Engineer: The site on this tail assembly chaperone from Bifidobacterium pullorum is mostly helical, with greasy side chains and exposed backbone lying among charged groups. How does a nanobody cover the former without stranding the latter?

The target is: MTAKNKKTDNVTETLDDIKTRIEVLHDLPDLTPPNRLNVRQSGETAVTYEMVREAFTQMQEDKDSDLTVTAAVSYINEKMDAWMRLVAVDEAKYDEWAQGREPFELAGAFIALIGFYKGELGKSRRSAKPTPAAESN

The starting nanobody is: QVQLQESGGGLVQAGGSLRLSCVASGRASGFSLDVWFRQAPGKERKFVAAINDKVISYAESVKGRFTISRDNAKNTVHLQMNSLKPEDTAVYYCHSLDLDDFEQYWGKGTQVTVSS

This is the structural model for those sequences.
């Protein structure tokens, strides 16, 4: 296993950074980047994030069934699959990439992706601070 | 920064036991799905066991022999491995899906070798 964990504090992460550090995502086909999402895609990103978060909460509430962990992972992967189809540039390439993957490992990669996209929603396409440094050019 | 560190691997004879531990550091939350995977040389990584709080799932090949547990006070997940067989030989990885920061984390792995 050569997967790298997320670095903290000193580096703003990009989509390419996530795809590089998470082994499952190394060959993931192109997605619409967060700053290029249309209104529907942005809305579905927020909704999907909340559905995934709620599934984990419900998993903790049903503590007596080993099927609950598997069912929660399956539900998460189903919702993430729908979201991936909405944001993938080429849905057929996504289908091919997704085929046959281990569900628990896939869920981990999906969690990191939706978390990243959710965190990027609402950010300015440029720095919120004025950029006076361009004067030196 | 969450970091996961496995320990407890080693060489053991068939029929023996080992206890693996995975300590999470840099995390304030215990809201996670924690998973053990294993990877034998030349093979795909495979699911072994998962735990969220007290809700547990096992791969069929380890049911009745392996027990996953979590010590929330120490932020540690354990895998008790009994009745070990040569086919259990693999690098064992801990993996955590953290629901507070929506991130996944991996340990670097610990080698388990079961001799016949």
């Amino acid at each position: 296993m050569t997967a790298k964990n997320k670095k903290t504090d000193n580096v703003t992460e990009t989509l390419d950074d996530i795809k590089t550090r998470i082994e499952v995502l190394h060959d993931l086909p192109d997605l619409t980047p967060p700053n290029r999402l249309n209104v529907r895609q942005s809305g579905e990103t927020a909704v999907t994030y909340e559905m995934v978060r709620e599934a984990f909460t419900q998993m903790q509430e049903d503590k007596d069934s080993d099927l609950t962990v598997t069912a929660a992972v399956s539900y998460i992967n189903e919702k993430m699959d729908a979201w991936m189809r909405l944001v993938a540039v080429d849905e057929a390439k996504y289908d091919e990439w997704a085929q046959g993957r281990e569900p628990f490992e896939l869920a981990g990669a999906f969690i990191a992706l939706i978390g990243f996209y959710k965190g990027e929603l609402g950010k300015s396409r440029r720095s919120a601070k004025p950029t006076p440094a361009a004067e030196s050019n | 920064q969450v970091q996961l560190q496995e320990s407890g691997g080693g060489l053991v004879q068939a029929g023996g036991s080992l206890r693996l531990s995975c300590v999470a550091s840099g995390r304030a939350s215990g809201f996670s799905l924690d998973v053990w995977f294993r990877q034998a040389p030349g093979k795909e990584r495979k699911f072994v066991a998962a735990i969220n709080d007290k809700v547990i799932s096992y791969a069929e090949s380890v049911k009745g022999r392996f027990t996953i547990s979590r010590d929330n006070a120490k932020n540690t997940v354990h895998l008790q491995m009994n009745s070990l067989k040569p086919e259990d030989t693999a690098v064992y990885y801990c993996h955590s899906l953290d629901l507070d920061d929506f991130e996944q984390y991996w340990g670097k792995g610990t080698q388990v070798t079961v001799s016949s």

Analyst: Every structure and outcome here is a model prediction, and experiments might show something different. Numbering is sequential along each chain, with no antibody scheme.

Engineer: The first trial is F102M/E103D, in CDR3. The binder's F102 lies against target Y49, V52, R53, I111, I114 and G115, while E103 touches target K6 and pairs with R21.

Analyst: This is a better predicted binder and becomes the running best. M102 keeps Y49, V52, R53 and I111, and D103 keeps the salt bridge. Flexible methionine may fit more easily than a rigid ring, though the shorter acid could matter as much.

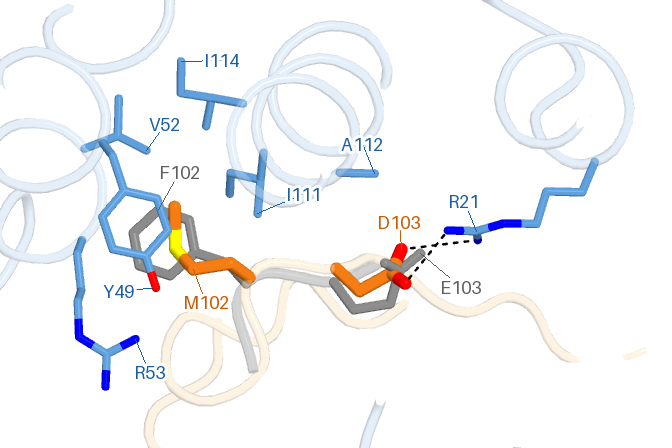
F102M/E103D near target R21, Y49, R53 and I111, with old side chains gray, new ones orange and target residues blue. In every panel, a dashed line is a polar contact in that particular model; the text counts only contacts that most of the models share.

Engineer: What about S57R/D101T/Y105T? S57 in CDR2 rests against target D66 and V69, D101 grazes target K6, and Y105 has no steady partner.

Analyst: It is a far poorer predicted binder, with no reliable placement on the target. Arginine may be too bulky for serine's spot, but the changes cannot be separated.

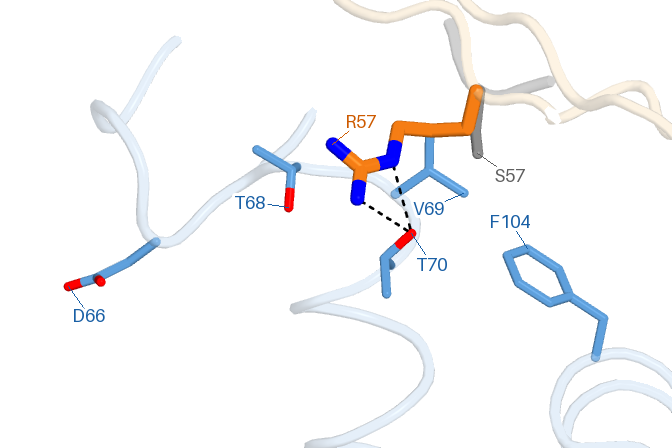
S57R near target D66, T68, V69 and T70.

Engineer: F31P/S57D/Y105F alters the same serine and tyrosine, plus F31 in CDR1, which touches target F56.

Analyst: That makes a much poorer predicted binder. D57 hydrogen bonds to target T70 and the V69 backbone, but P31 and F105 find no lasting contact. The binder's K63 also loses its salt bridge to target D66. The new bonds may not repay putting an acid near D66, or proline may distort CDR1.

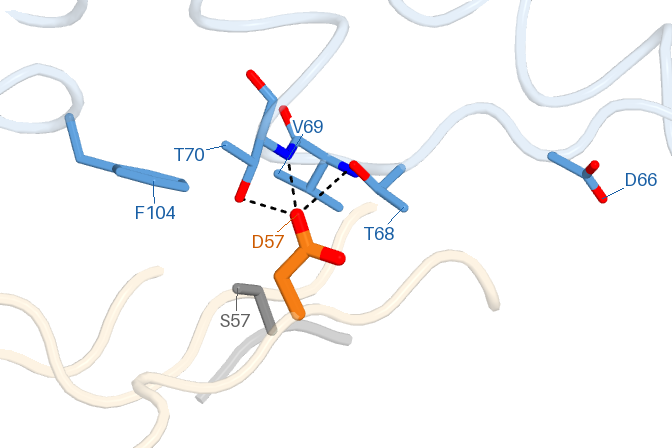
S57D near target D66, V69 and T70.

Engineer: And F31Y/D100E? F31 is still against target F56, and D100 only brushes target R53.

Analyst: It is an equally good predicted binder, more or less, so the running best stays. Y31 keeps the ring contact and hydrogen bonds to the backbone of target F56 and T57, while E100 has no stable partner. Such bonds may simply replace ones made with water.

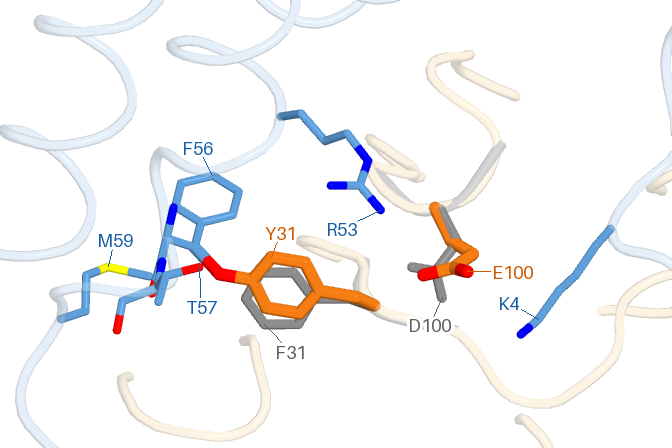
F31Y/D100E near target R53, F56 and T57.

Engineer: Next is L33K/D101Y. L33 in CDR1 meets target F56 and F104, and D101 is marginally in touch with target K6.

Analyst: The result is a far poorer predicted binder, with no dependable pose. Burying lysine's charge between aromatic rings is a plausible cause, although D101Y may contribute.

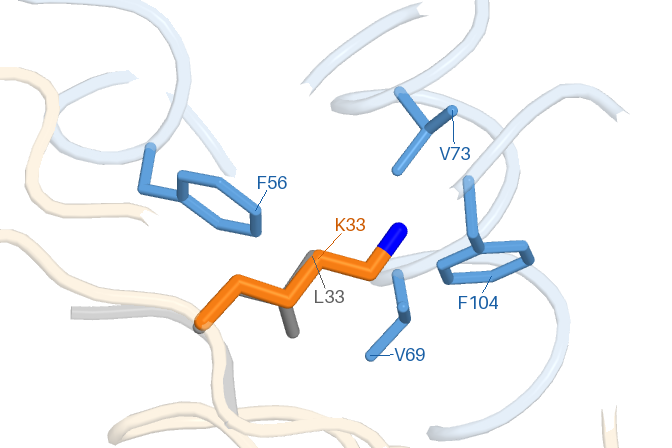
L33K laid onto the earlier design's pose, near target F56, V69 and F104.

Engineer: How does N52Y/S57R/D98L fare? N52 touches target F56, S57 sits by target D66 and V69, and D98 skims target I111.

Analyst: It too is a much poorer predicted binder, and its position is uncertain. Both variants carrying R57 lose a defined pose, which suggests crowding there without isolating it.

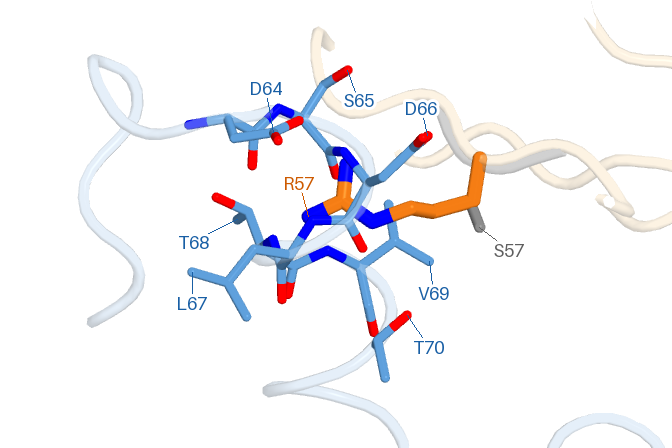
S57R laid onto the earlier design's pose, near target D66, V69 and T70.

Engineer: Take L33I/I56P. L33 contacts target F56 and F104, and the backbone of the binder's I56 hydrogen bonds to that of target D66.

Analyst: This is a comparable predicted binder and is not kept. I33 holds both rings and adds target V69. P56, which has no backbone NH, loses the bond to D66. A gain may offset a loss, or both may be minor.

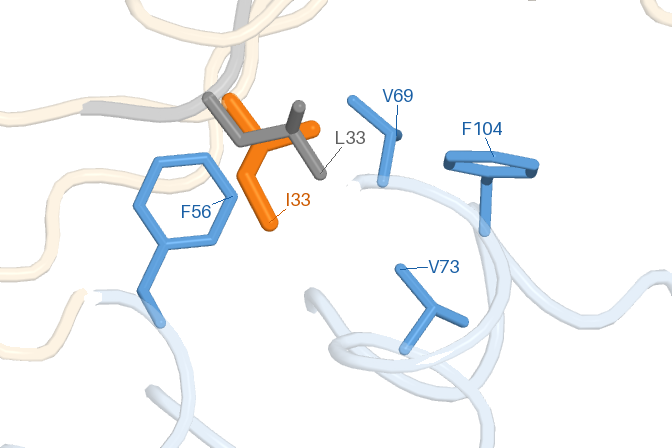
L33I near target F56, V69 and F104.

Engineer: Then V55K/L99F. V55 lies on target T68 and V69. L99 touches target F56 and I111, and its backbone hydrogen bonds to target R53.

Analyst: The pair gives a better predicted binder, the new running best. F99 keeps those contacts and reaches target V52 and I76, while K55 moves over to target M59. The ring probably fills this hydrophobic hollow more completely, but lysine's share is unknown.

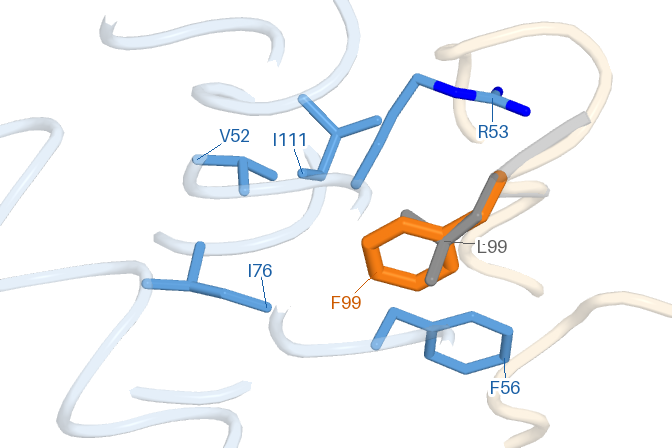
L99F among target V52, R53, F56, I76 and I111.

Engineer: What of G30S/I56Y? G30 only grazes target Q60, and I56 now just brushes target V69.

Analyst: It is neither a better nor a poorer predicted binder to any clear degree, and the running best stands. Both new residues remain at the fringe, where side chains probably have little to grip.

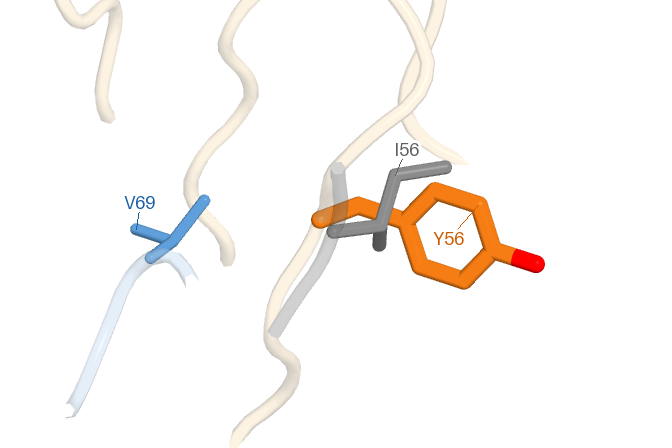
I56Y beside target V69.

Engineer: Consider F31N/I56T/L97I. F31 now leans on target Q60, I56 skims target V69, and L97 covers target A107 and G108.

Analyst: Here we get a better predicted binder, and all three changes carry forward. I97 adds target I111, T56 restores the backbone bond to target D66, and N31 has no regular contact. Branched isoleucine may suit the helix face exposed by small A107 and G108, though no change earns the credit alone.

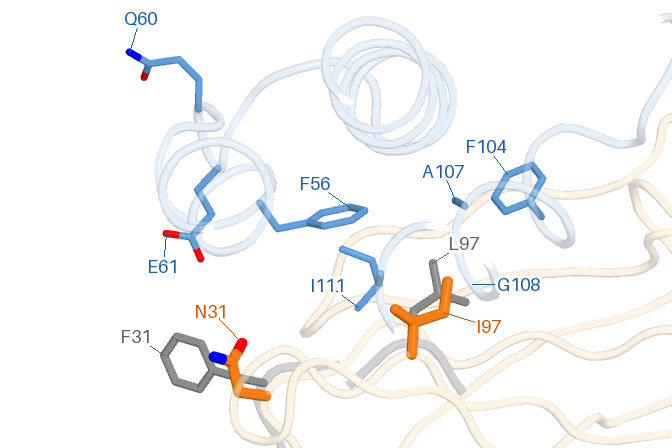
L97I and F31N near target Q60, A107, G108 and I111.

Engineer: Now A50N/Y58T/Q104M. A50 touches target F104, Y58 grazes target D66, and the binder's Q104 lies on target I22 and G108.

Analyst: That is a poorer predicted binder. M104 keeps the same partners, T58 has none, and N50 touches target V69 as well as F104. The binder's L33 loses target F56 and F104, so the larger, polar asparagine may disturb that hydrophobic cluster.

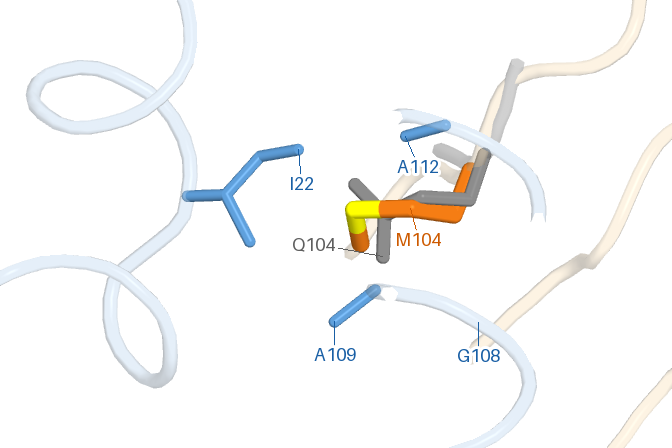
Q104M near target I22, G108 and A112.

Engineer: And T56D/I97Q? T56 has its backbone bond to target D66, and I97 covers target A107, G108 and I111.

Analyst: A poorer predicted binder results. Q97 hydrogen bonds to the backbone of target F104 but loses A107, and D56 is only loosely in touch with D66 and V69. An amide on a nonpolar face and an acid beside an acid are both plausible costs.

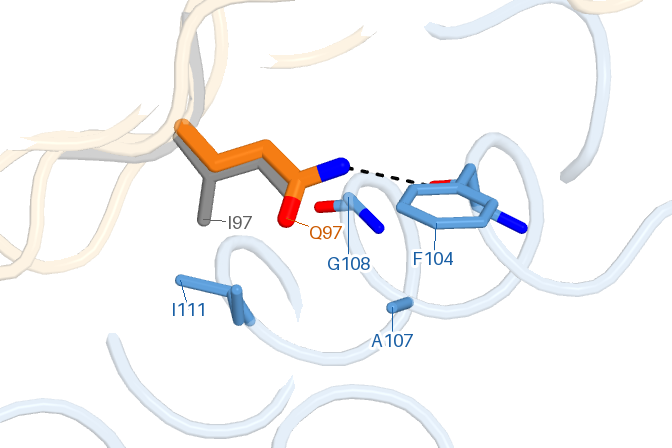
I97Q near target F104, A107, G108 and I111.

Engineer: In L33V/V35L/S57I, L33 starts against target F56 and F104, and V35 against F104. S57 hydrogen bonds to target D66 and touches V69.

Analyst: This is also a poorer predicted binder. L35 stays on target F104, but shorter V33 no longer reaches it. I57 meets V69 and F104 while giving up the bond to D66. The added hydrocarbon apparently fails to make up for those losses.

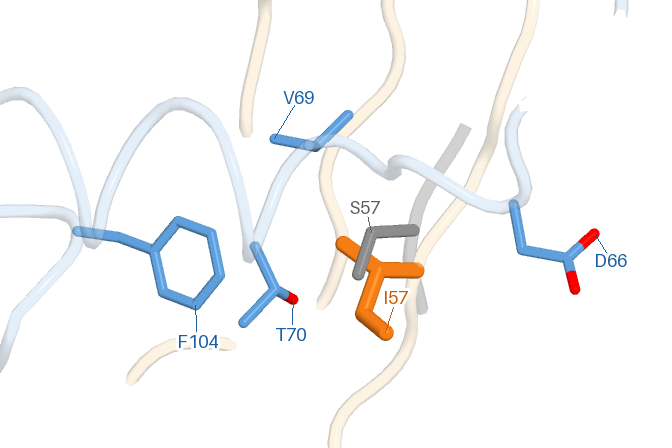
S57I near target D66, V69 and F104.

Engineer: What happens with S57K/M102N? S57 is bonded to target D66, and M102 nestles against target Y49, R53 and I111.

Analyst: It is a far poorer predicted binder, and the pose moves. K57 hardly reaches D66 or T70, despite its charge complementing D66. N102 hydrogen bonds to Y49 and touches G115 but leaves R53 and I111. Lost nonpolar cover, a poor fit at binder position 57, or both could be responsible.

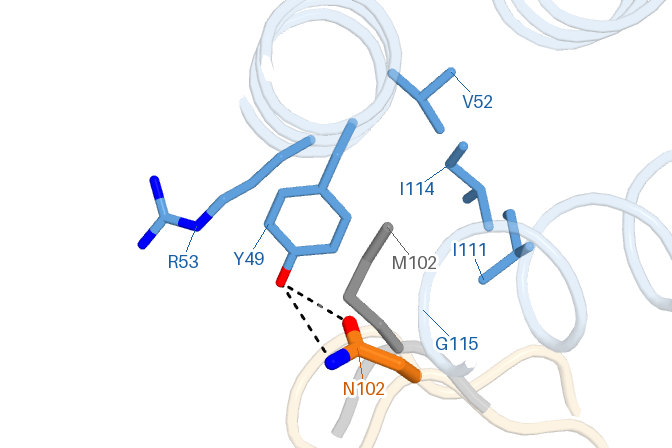
M102N near target Y49, R53, I111 and G115.

Engineer: Next comes V35S/F99D. V35 touches target F104, and F99 sits among target R53, F56, I76 and I111.

Analyst: The variant is a much poorer predicted binder, with no settled pose. Both changes put polar groups against hydrophobic surface. Even with target R53 nearby, stripping water from aspartate in that hollow is probably expensive.

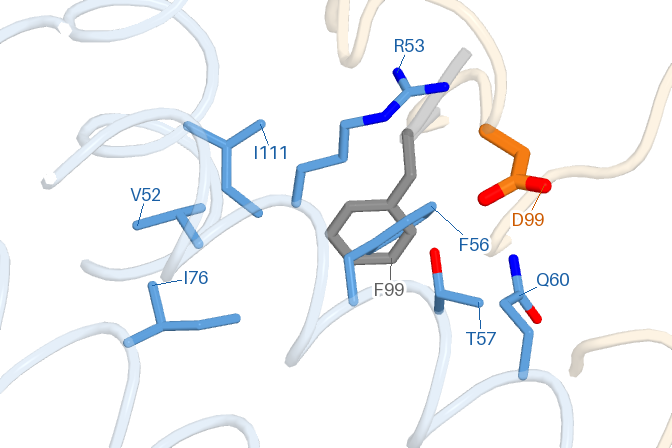
F99D near target R53, F56, I76 and I111.

Engineer: How about F99W/Q104L? F99 occupies that same hollow, and the binder's Q104 rests on target I22 and G108.

Analyst: They make a poorer predicted binder. L104 adds target A112, but W99 retains only F56 and I111, losing R53 and I76. Tryptophan may be too large to seat as deeply as phenylalanine.

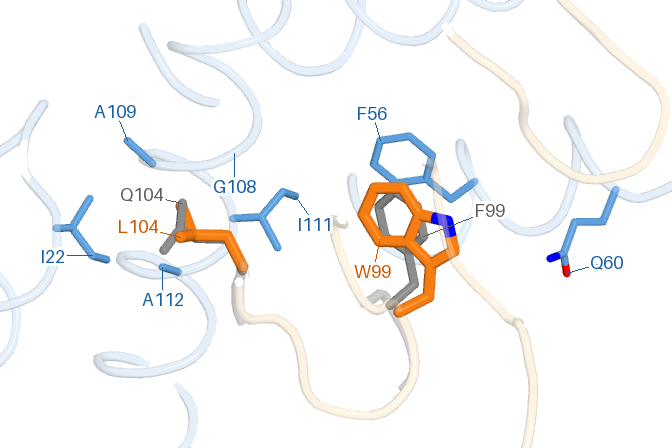
F99W/Q104L near target I22, F56, I111 and A112.

Engineer: And K55Y/F99H? K55 now touches target T68, while F99 contacts target R53, F56, I76 and I111.

Analyst: It is a far poorer predicted binder and cannot be placed with confidence. Histidine is probably too polar for the hollow despite its ring, though Y55 may share the blame.

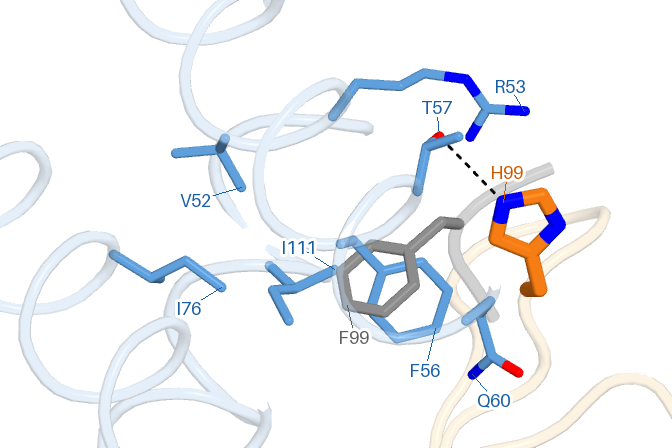
F99H near target R53, F56, I76 and I111.

Engineer: Which design is best overall?

Analyst: The one carrying F31N/V55K/I56T/L97I/L99F/F102M/E103D, a far better predicted binder than the start, with a confidently modelled interface.

Its sequence is: QVQLQESGGGLVQAGGSLRLSCVASGRASGNSLDVWFRQAPGKERKFVAAINDKKTSYAESVKGRFTISRDNAKNTVHLQMNSLKPEDTAVYYCHSIDFDDMDQYWGKGTQVTVSS

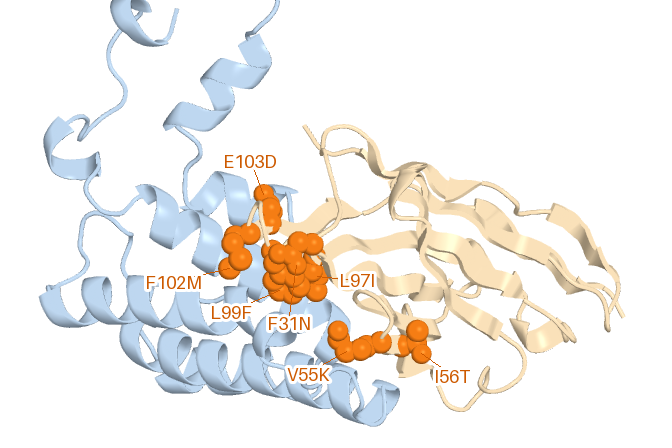
The final complex, with the target pale blue, the binder pale orange and side chains that differ from the start as orange spheres.

Engineer: So what does this target want from a binder?

Analyst: The predictions favor a closely fitted hydrophobic core, though every trial combines changes, so single-position preferences are inferences. In the binder's CDR3, they favor isoleucine at 97 over target A107, G108 and I111, phenylalanine at 99 reaching target F56 and I76, and methionine at 102 against target Y49 and I111. Binder L33, V35, F37, F47 and A50 surround target F104, with isoleucine tolerated at 33.

At the edges, they favor a small serine at binder position 57 and a backbone bond from 56, both engaging target D66. Binder D103 pairs with target R21, and framework R45 with target E23 and E105.

They disfavor charged or polar replacements in the core, a ring larger than phenylalanine at 99, and bulk or charge at 57. An extra hydrogen bond or contact is not enough to make a better predicted binder, especially when the existing packing gives way.